Interviewer: The starting design is an antibody Fv against a bacterial sensory rhodopsin transducer.

Target: MMVQEGNFTWVVPDGWLPPEGGEGDLINHESLMIMNTGAEQANLVIDIYFDDRPPVKGLAQIVEAERIKAIRLDKPEELGFRIPHATQYALRIRSNVKVIVQYGRMDVRQSNLAYYGTMAYPVN

Starting design: VH: EVQLVQSGAEVKKPGESLKISCKGSGYTFTNYDIGWVRQMPGKGLEWMGMIDADDSDIYYSEKFKVQVTISADKSISTAYLQWSSLKASDTAMYYCARTDWNKYFVMDYWGQGTLVTVSS VL: DIVMTQTPLSLSVTPGQPASISCRSSQSLQLGKSSLFVHWYLQKPGQSPQLLIYEGSKRFSGVPDRFSGSGSGTDFTLKISRVEAEDVGVYYCMQVIRAPYTFGQGTKVEIK

Predicted starting complex, target first:
């Protein structure tokens, strides 16, 4: 019996897609990671909130049962929307079944290279 | 047994306000969204937006965002579509539909429609 | 906004013969291998729309098995294997991959 783990709603309040930069596997980007430990497919919607413009809502995603999905937030073919670079935004991720959500940002514009990851915040 | 019952037909003049209703029964109202669809006379279907019946979060089509207000009162299992100032171009049939998140926002049960006629 | 284009706009069919309705989207409705973001509705004369096919190919409760849906990417098809008199009406596809959700312009099916 697979245990349904996680929450139905998650937020990432601090998204900021760095300007384009870097080479090869070390390029500026942001990632959203979603884990579905359950027996049912996760049907998700992603909403993007901005500090200076109306939100973009209703971006569909699927994570199959017992799978993960990594979404490049800098790739509109993966997310379904082109997030403007250097723009403050936040994400709300809603799911029909419980999932676990993580976020990360890579910023390699400086020689000290910055990588940042966090769990998204679960909302009841 | 799932039913969505809409308020009756309306005949209005330009500039008047209007609020039409959609009452759901036979299911747990807060587990679904309510979508609104416009059908202008002799034309096809246009999705206007939807509301999460539990937390009142609203997804508007940009075309309709400033023309209407979508709302809900979960205590009486009712969703609303509202105009502050009607135009002749608002003349249409308006449908509400139960929207199922678990099936990618499919509208599985529809109300009977509310005909709104706006004429000077 | 994603534009859904239906062809044909009108279809006249002899009872018992097959019918096929095409729906093409202006952007891909594919996420990875998944192409579940199209629903099909029928509006019979004088009635509210009713759900026929959801998630591309799944029949809604009570829908006869002569109705089938298929497709991926930008191209989606509704097929009726043997058209009956009760199948008359306007058929709409709808994309639900991203808001605002949008319908095709409709395909009117009539009996010859």
């Amino acid at each position: 019996m697979m245990v349904q783990e996680g929450n139905f709603t998650w937020v990432v309040p601090d998204g900021w897609l760095p300007p384009e930069g870097g080479e090869g596997d070390l390029i500026n980007h942001e990632s959203l990671m979603i884990m579905n430990t359950g027996a049912e497919q996760a049907n998700l919607v992603i909403d993007i909130y901005f500090d200076d413009r109306p939100p973009v809502k209703g971006l569909a995603q699927i994570v199959e049962a017992e799978r993960i999905k990594a979404i490049r937030l800098d790739k509109p073919e993966e997310l379904g929307f082109r997030i403007p670079h250097a723009t403050q935004y936040a994400l709300r991720i809603r799911s029909n079944v419980k999932v676990i959500v993580q976020y990360g940002r890579m910023d390699v514009r400086q020689s000290n290279l910055a990588y940042y990851g966090t769990m998204a915040y679960p909302v009841n | 047994e799932v039913q969505l019952v809409q308020s009756g037909a309306e005949v209005k003049k330009p500039g008047e306000s209007l609020k039409i209703s959609c009452k759901g029964s036979g299911y747990t109202f807060t587990n679904y969204d309510i979508g609104w669809v416009r059908q202008m006379p002799g034309k096809g279907l246009e999705w206007m937006g939807m509301i999460d019946a539990d937390d009142s979060d609203i997804y508007y089509s940009e075309k309709f965002k400033v023309q209407v207000t979508i709302s809900a009162d979960k205590s009486i299992s009712t969703a609303y579509l509202q105009w502050s100032s009607l135009k002749a171009s608002d003349t249409a049939m308006y449908y509400c539909a139960r929207t199922d998140w678990n099936k990618y926002f499919v509208m599985d049960y529809w109300g009977q429609g509310t005909l709104v006629t706006v004429s000077s | 906004d994603i534009v859904m284009t239906q062809t044909p706009l009108s279809l006249s069919v002899t009872p018992g013969q097959p019918a096929s309705i095409s729906c093409r989207s202006s952007q891909s409705l594919q996420l990875g291998k998944s192409s579940l973001f199209v629903h099909w509705y029928l509006q019979k004369p004088g009635q509210s729309p009713q759900l026929l096919i959801y998630e591309g190919s799944k029949r809604f409760s009570g829908v006869p098995d002569r109705f089938s849906g298929s497709g991926s990417g930008t191209d989606f098809t509704l097929k009726i294997s043997r058209v009956e008199a009760e199948d008359v009406g306007v058929y709409y596809c709808m994309q639900v991959i991203r808001a605002p959700y949008t319908f095709g312009q409709g395909t009117k099916v009539e009996i010859k």

With residues numbered sequentially along each chain, how does it sit?

Designer: It lies mostly across the target's strands. Heavy Asp52, Asp55 and Asp57 form salt bridges with target Arg94, while heavy Tyr59, Trp101 and Phe105 gather around target Val45. Light Ile97 and Ala99 pair backbone to backbone with target Ala60 and Gly58. All structures and binding changes here are computed, not measured.

Interviewer: Does the first swap, light S35N, make a stronger or weaker binder?

Designer: Much stronger, by prediction. Light Ser35 has no steady target contact, whereas asparagine rests against target Ile62. Its extra reach probably lets it cover part of that hydrophobic side chain. This becomes the working design.

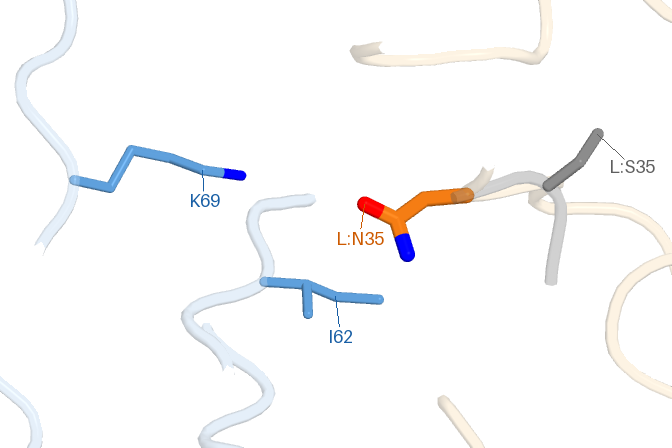
Light S35N, with the old side chain gray, the new one orange, and target Ile62 and Lys69 blue. Dashes in these pictures mark polar contacts in a single prediction; some don't hold up in repeat predictions, and the text doesn't count them.

Interviewer: After heavy D33W/Y104T, does it bind more or less avidly?

Designer: More avidly, the predictions say, so both swaps are kept. Heavy Asp33 has no lasting contact, but tryptophan lies against target Arg94, and aromatic faces suit arginine's flat, charged end. Heavy Tyr104 gives up packing with target Asn43 and Ala60 and a hydrogen bond to the Leu44 backbone, leaving a threonine that only grazes the surface. Heavy Trp101 gains a bond to target Asn43's backbone. Neither swap can be credited alone.

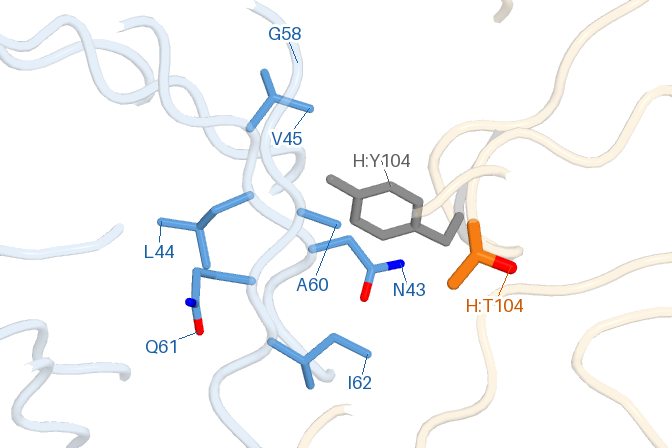
Heavy Y104T beside target Asn43, Leu44, Ala60 and Ile62.

Interviewer: Does heavy W101F with light N35A bind more tightly or loosely than the working design?

Designer: More loosely, as modelled. Phenylalanine still packs broadly but loses heavy Trp101's hydrogen bond to target Asn43's backbone, and light Ala35 scarcely reaches target Ile62. Either loss could matter, and neither swap stays.

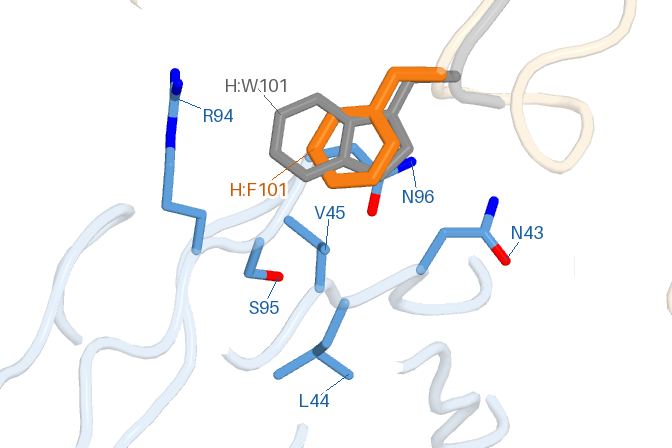
Heavy W101F among target Asn43, Val45, Arg94 and Asn96.

Interviewer: Does heavy N102L with light I97M weaken or strengthen binding?

Designer: It greatly weakens predicted binding. Heavy Asn102 hydrogen-bonds to target Asn96, whereas leucine can only lean on it. Light Met97 keeps the backbone bond to target Ala60. The lost polar pairing is a plausible cause, though this step doesn't separate the swaps.

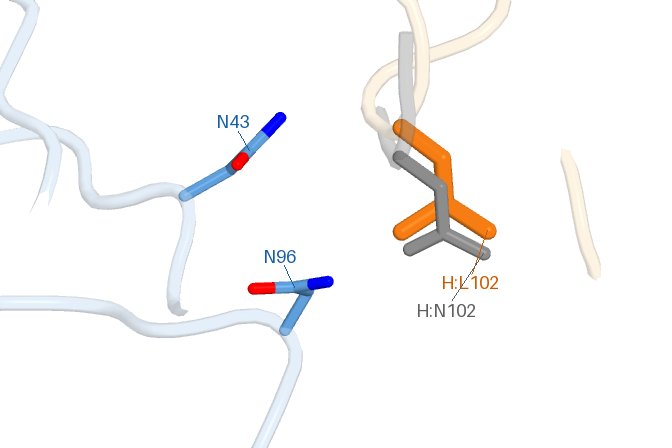
Heavy N102L with target Asn43 and Asn96.

Interviewer: How's binding affected by heavy D55E/Y59V?

Designer: Very negatively, in the calculation. Heavy Glu55 keeps the charge yet loses the salt bridge to target Arg94, suggesting that length matters. Heavy Tyr59 hydrogen-bonds to target Asp47 and lies across Asp47, Lys57 and Gly58, of which valine reaches only Lys57. Both swaps may contribute.

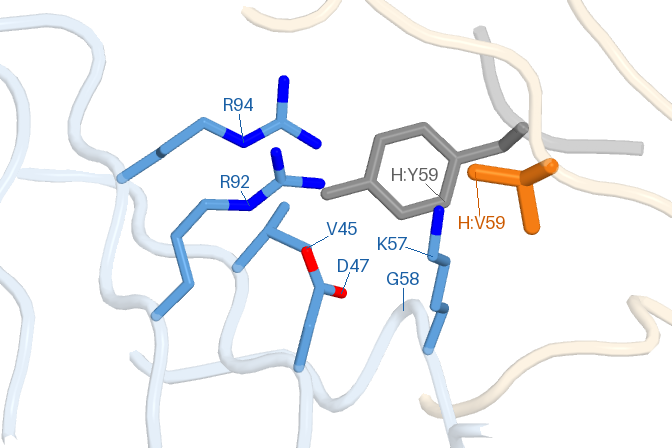
Heavy Y59V near target Asp47, Lys57 and Gly58.

Interviewer: Tell me if heavy W101F with light N35S compromises binding.

Designer: Yes, predicted binding is compromised. Heavy Phe101 makes neither of tryptophan's hydrogen bonds with target Asn43 here, and light Ser35 only brushes target Gln41 and Ile62. That fits the earlier preference for asparagine over serine, although the two effects are mixed.

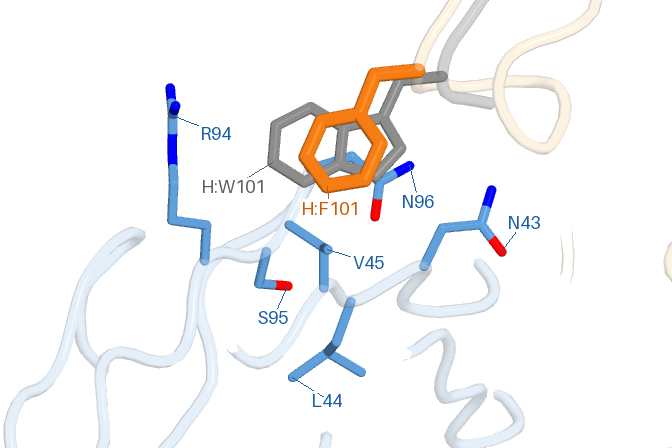
Heavy W101F beside target Asn43, Leu44 and Ser95.

Interviewer: Would you call heavy Y59A alone a stronger or weaker binder?

Designer: Far weaker, by prediction. The variant can't be placed reliably on the target, so there are no new contacts to read. Alanine removes both the ring that covers target Lys57 and Gly58 and the hydroxyl suited to target Asp47. I infer that this tyrosine is an anchor.

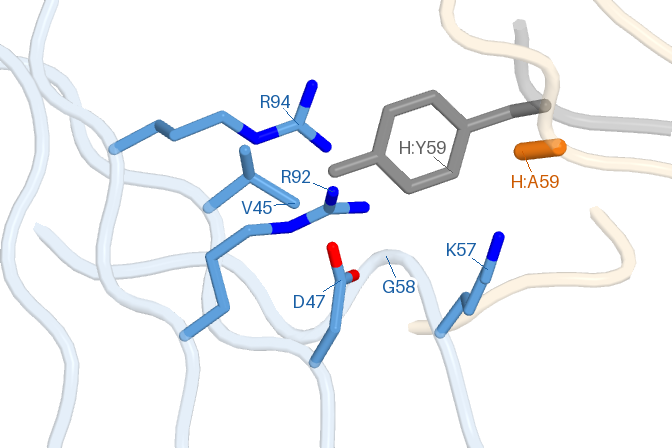
Heavy Y59A with target Val45, Asp47, Lys57 and Gly58.

Interviewer: After heavy W101Y, is binding more or less avid?

Designer: Less avid, as computed. Tyrosine preserves the hydrogen bonding with target Asn43 and adds a bond to target Arg94's backbone, but no longer packs against that arginine. Hydrogen bonding alone evidently isn't enough, and tryptophan's larger ring may fit better.

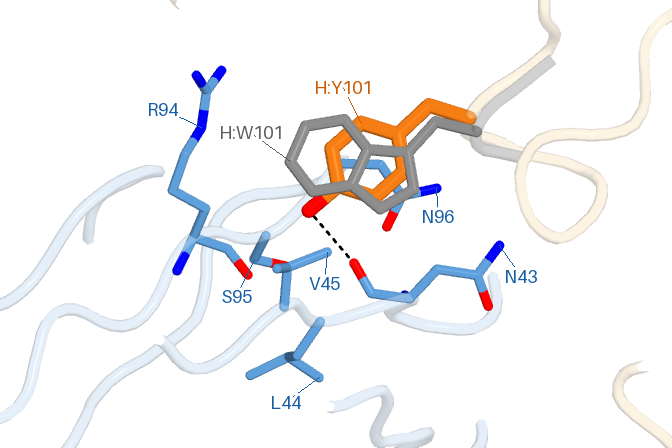
Heavy W101Y among target Asn43, Arg94, Ser95 and Asn96.

Interviewer: Does the light L31K variant hold more tightly or more loosely?

Designer: Neither; it is expected to bind about as well. Leucine's packing against target Ala60 and Gln61 gives way to a hydrogen bond from lysine to target Glu78's backbone. The trade appears even, and the working design keeps leucine.

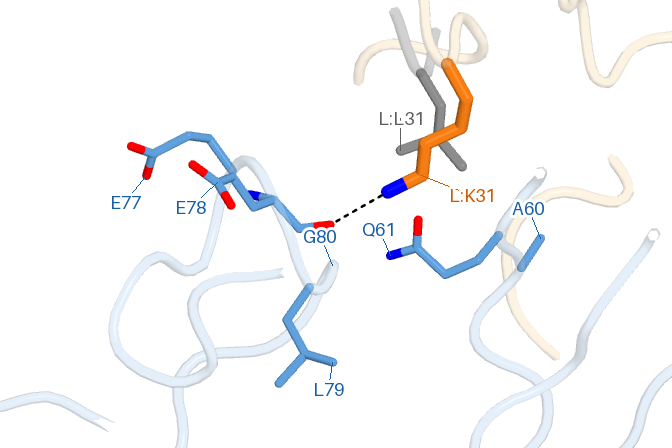
Light L31K with target Ala60, Gln61 and Glu78.

Interviewer: Does heavy D55Y/D57W weaken or strengthen binding?

Designer: It sharply weakens modelled binding, and no dependable bound arrangement emerges. Both aspartates form salt bridges with target Arg94, and heavy Asp57 also pairs with target Arg92. Bulky, neutral rings probably suit this positive patch poorly at these positions, though I can't apportion the loss.

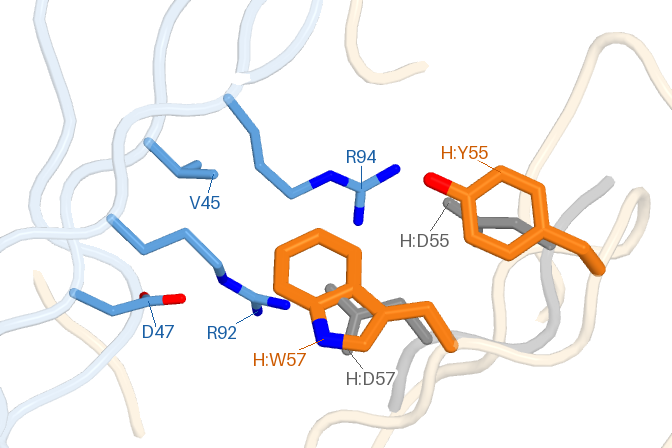
Heavy D55Y/D57W laid onto the working design's pose, with target Asp47, Arg92 and Arg94.

Interviewer: How's binding affected by heavy W101F on its own?

Designer: Negatively, according to the predictions. Phenylalanine touches a broad stretch of target but loses the hydrogen bonds with target Asn43. Heavy Asp57 and Phe105 also lose their packing against target Arg94 and Val45, respectively. This step isolates the swap, and together with the tyrosine result it suggests that tryptophan's shape and ring NH both count.

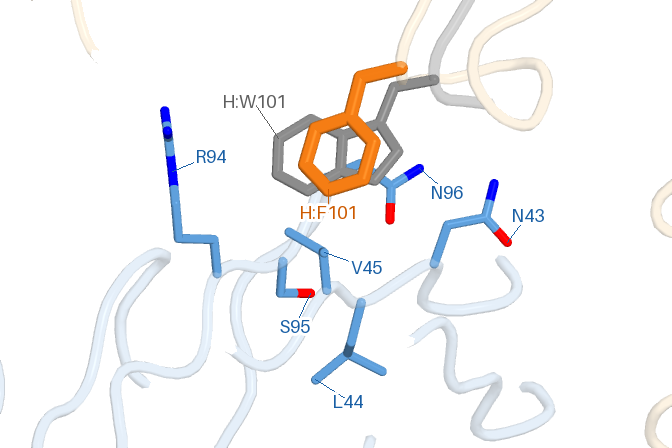
Heavy W101F with target Asn43, Val45 and Arg94.

Interviewer: Tell me if light I97P compromises binding.

Designer: Yes, severely, as modelled. The backbone bond to target Ala60 survives, but light Asn35 comes off target Ile62 and light Phe37 off target Ala60. Heavy Asp57 gains a salt bridge to target Lys57 while approaching the like-charged target Asp47. Proline's rigid ring may reshape the loop and shift the wider fit.

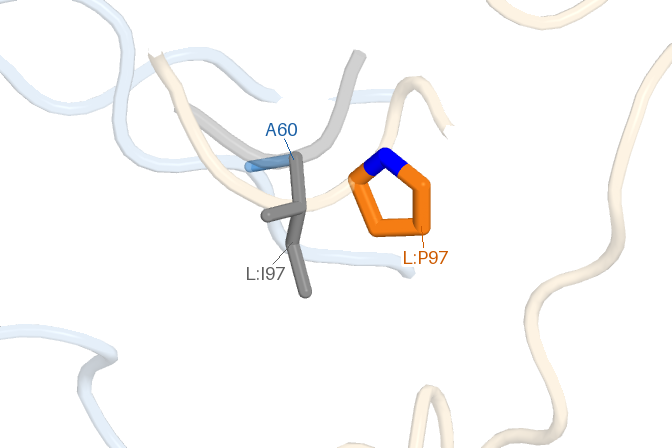
Light I97P beside target Ala60.

Interviewer: Would light L36H/F37L give a stronger or weaker binder?

Designer: Stronger, by prediction, and both swaps enter the working design. Light position 36 has no steady target contact either way, and light Leu37 only skims target Ala60 and Ile62, where phenylalanine packs. Meanwhile, light Leu31 reaches target Ile62, and heavy Tyr59 and Trp101 settle onto target Val45. A smaller side chain may let its neighbours seat better, but the direct contacts don't explain the gain, and neither swap is isolated.

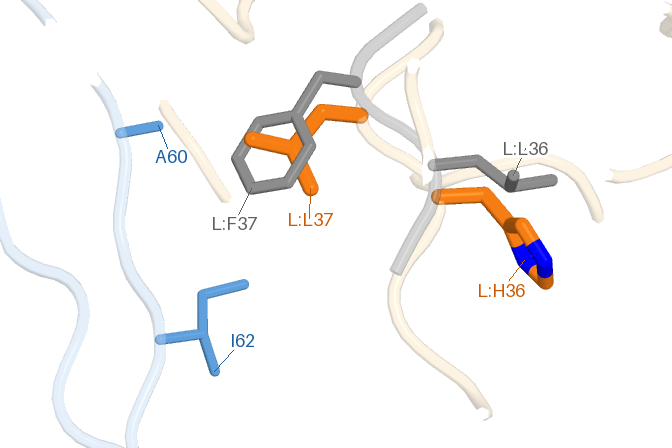
Light L36H/F37L with target Ala60 and Ile62.

Interviewer: After light N35Y, does it bind more or less avidly?

Designer: Apparently neither; computed binding is about the same. Tyrosine keeps the contact with target Ile62 and adds packing and hydrogen bonds with target Gln41 and Glu64. Those bonds may merely repay the cost of displacing water from polar groups. Asparagine stays.

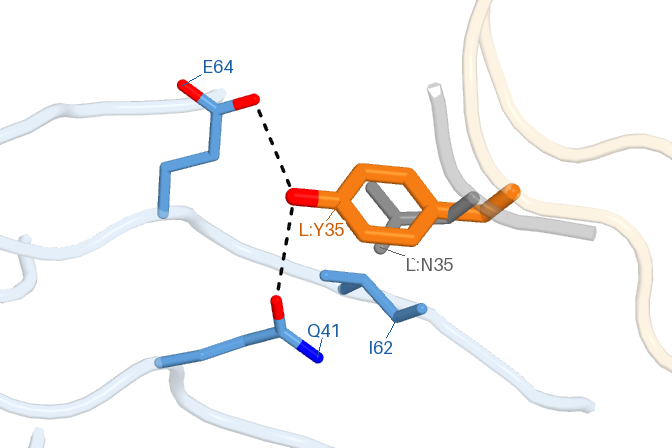
Light N35Y among target Gln41, Ile62 and Glu64.

Interviewer: Is light L37W/R98K tighter or looser than the working design?

Designer: Much looser, the predictions say. Light Trp37 presses against target Ala60 and Ile62, but light Leu31 loses both and light Asn35 loses Ile62, as though crowded out. Light Lys98 keeps only a trace of arginine's contact with target Leu59. Either swap could be responsible.

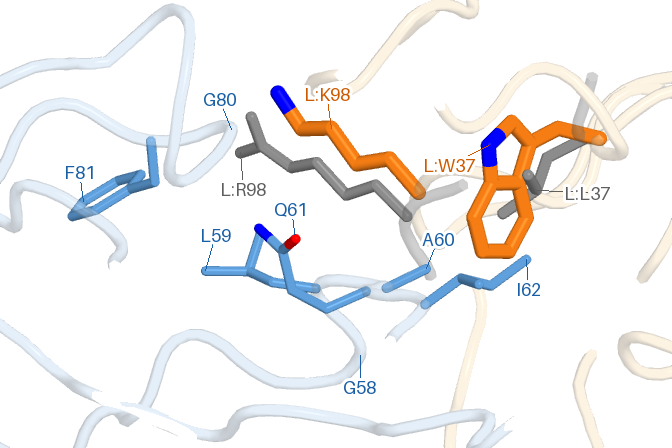
Light L37W/R98K with target Leu59, Ala60, Ile62 and Gly80.

Interviewer: Which design comes out best overall?

Designer: The one carrying heavy D33W/Y104T and light S35N/L36H/F37L. It is predicted to bind far better than the start, and its interface is modelled with confidence.

Final design: VH: EVQLVQSGAEVKKPGESLKISCKGSGYTFTNYWIGWVRQMPGKGLEWMGMIDADDSDIYYSEKFKVQVTISADKSISTAYLQWSSLKASDTAMYYCARTDWNKTFVMDYWGQGTLVTVSS VL: DIVMTQTPLSLSVTPGQPASISCRSSQSLQLGKSNHLVHWYLQKPGQSPQLLIYEGSKRFSGVPDRFSGSGSGTDFTLKISRVEAEDVGVYYCMQVIRAPYTFGQGTKVEIK

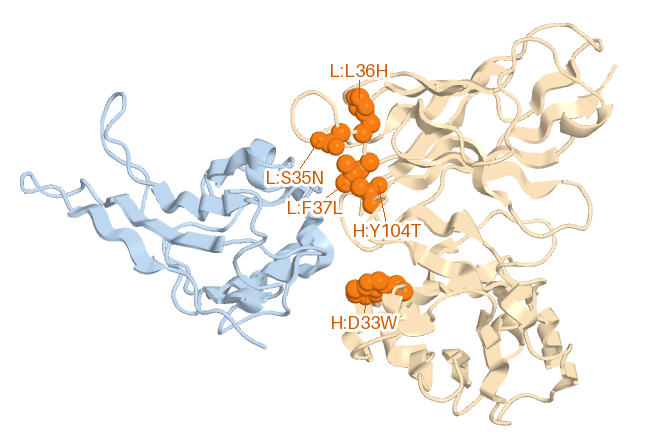
The final complex, with the target pale blue, the binder pale orange, and side chains that differ from the start as orange spheres.

Interviewer: What does this target want from a binder?

Designer: On the heavy chain, the predictions favor short acidic side chains at 52, 55 and 57, facing target Arg94 and nearby Arg92. They favor tyrosine at 59 for target Asp47, tryptophan at 101 between target Asn43 and Arg94, and probably asparagine at 102 for target Asn96. Heavy Phe105 helps cover target Val45, and heavy Trp33, lying on target Arg94, is favored as a pair with heavy Thr104.

On the light chain, they favor enough reach at 35 to meet target Ile62, with asparagine or tyrosine serving about equally, and His36 together with Leu37. Position 31 accepts leucine or lysine. Light Ile97, Arg98 and Ala99 are best left running along target Gly58 to Ala60.

They disfavor shrinking heavy Tyr59, smaller rings at heavy 101 and proline at light 97. From paired swaps only, they also caution against replacing heavy Asp55 and Asp57, or combining bulk at light 37 with lysine at light 98. Added contacts alone don't ensure better predicted binding, particularly when neighbours lose theirs.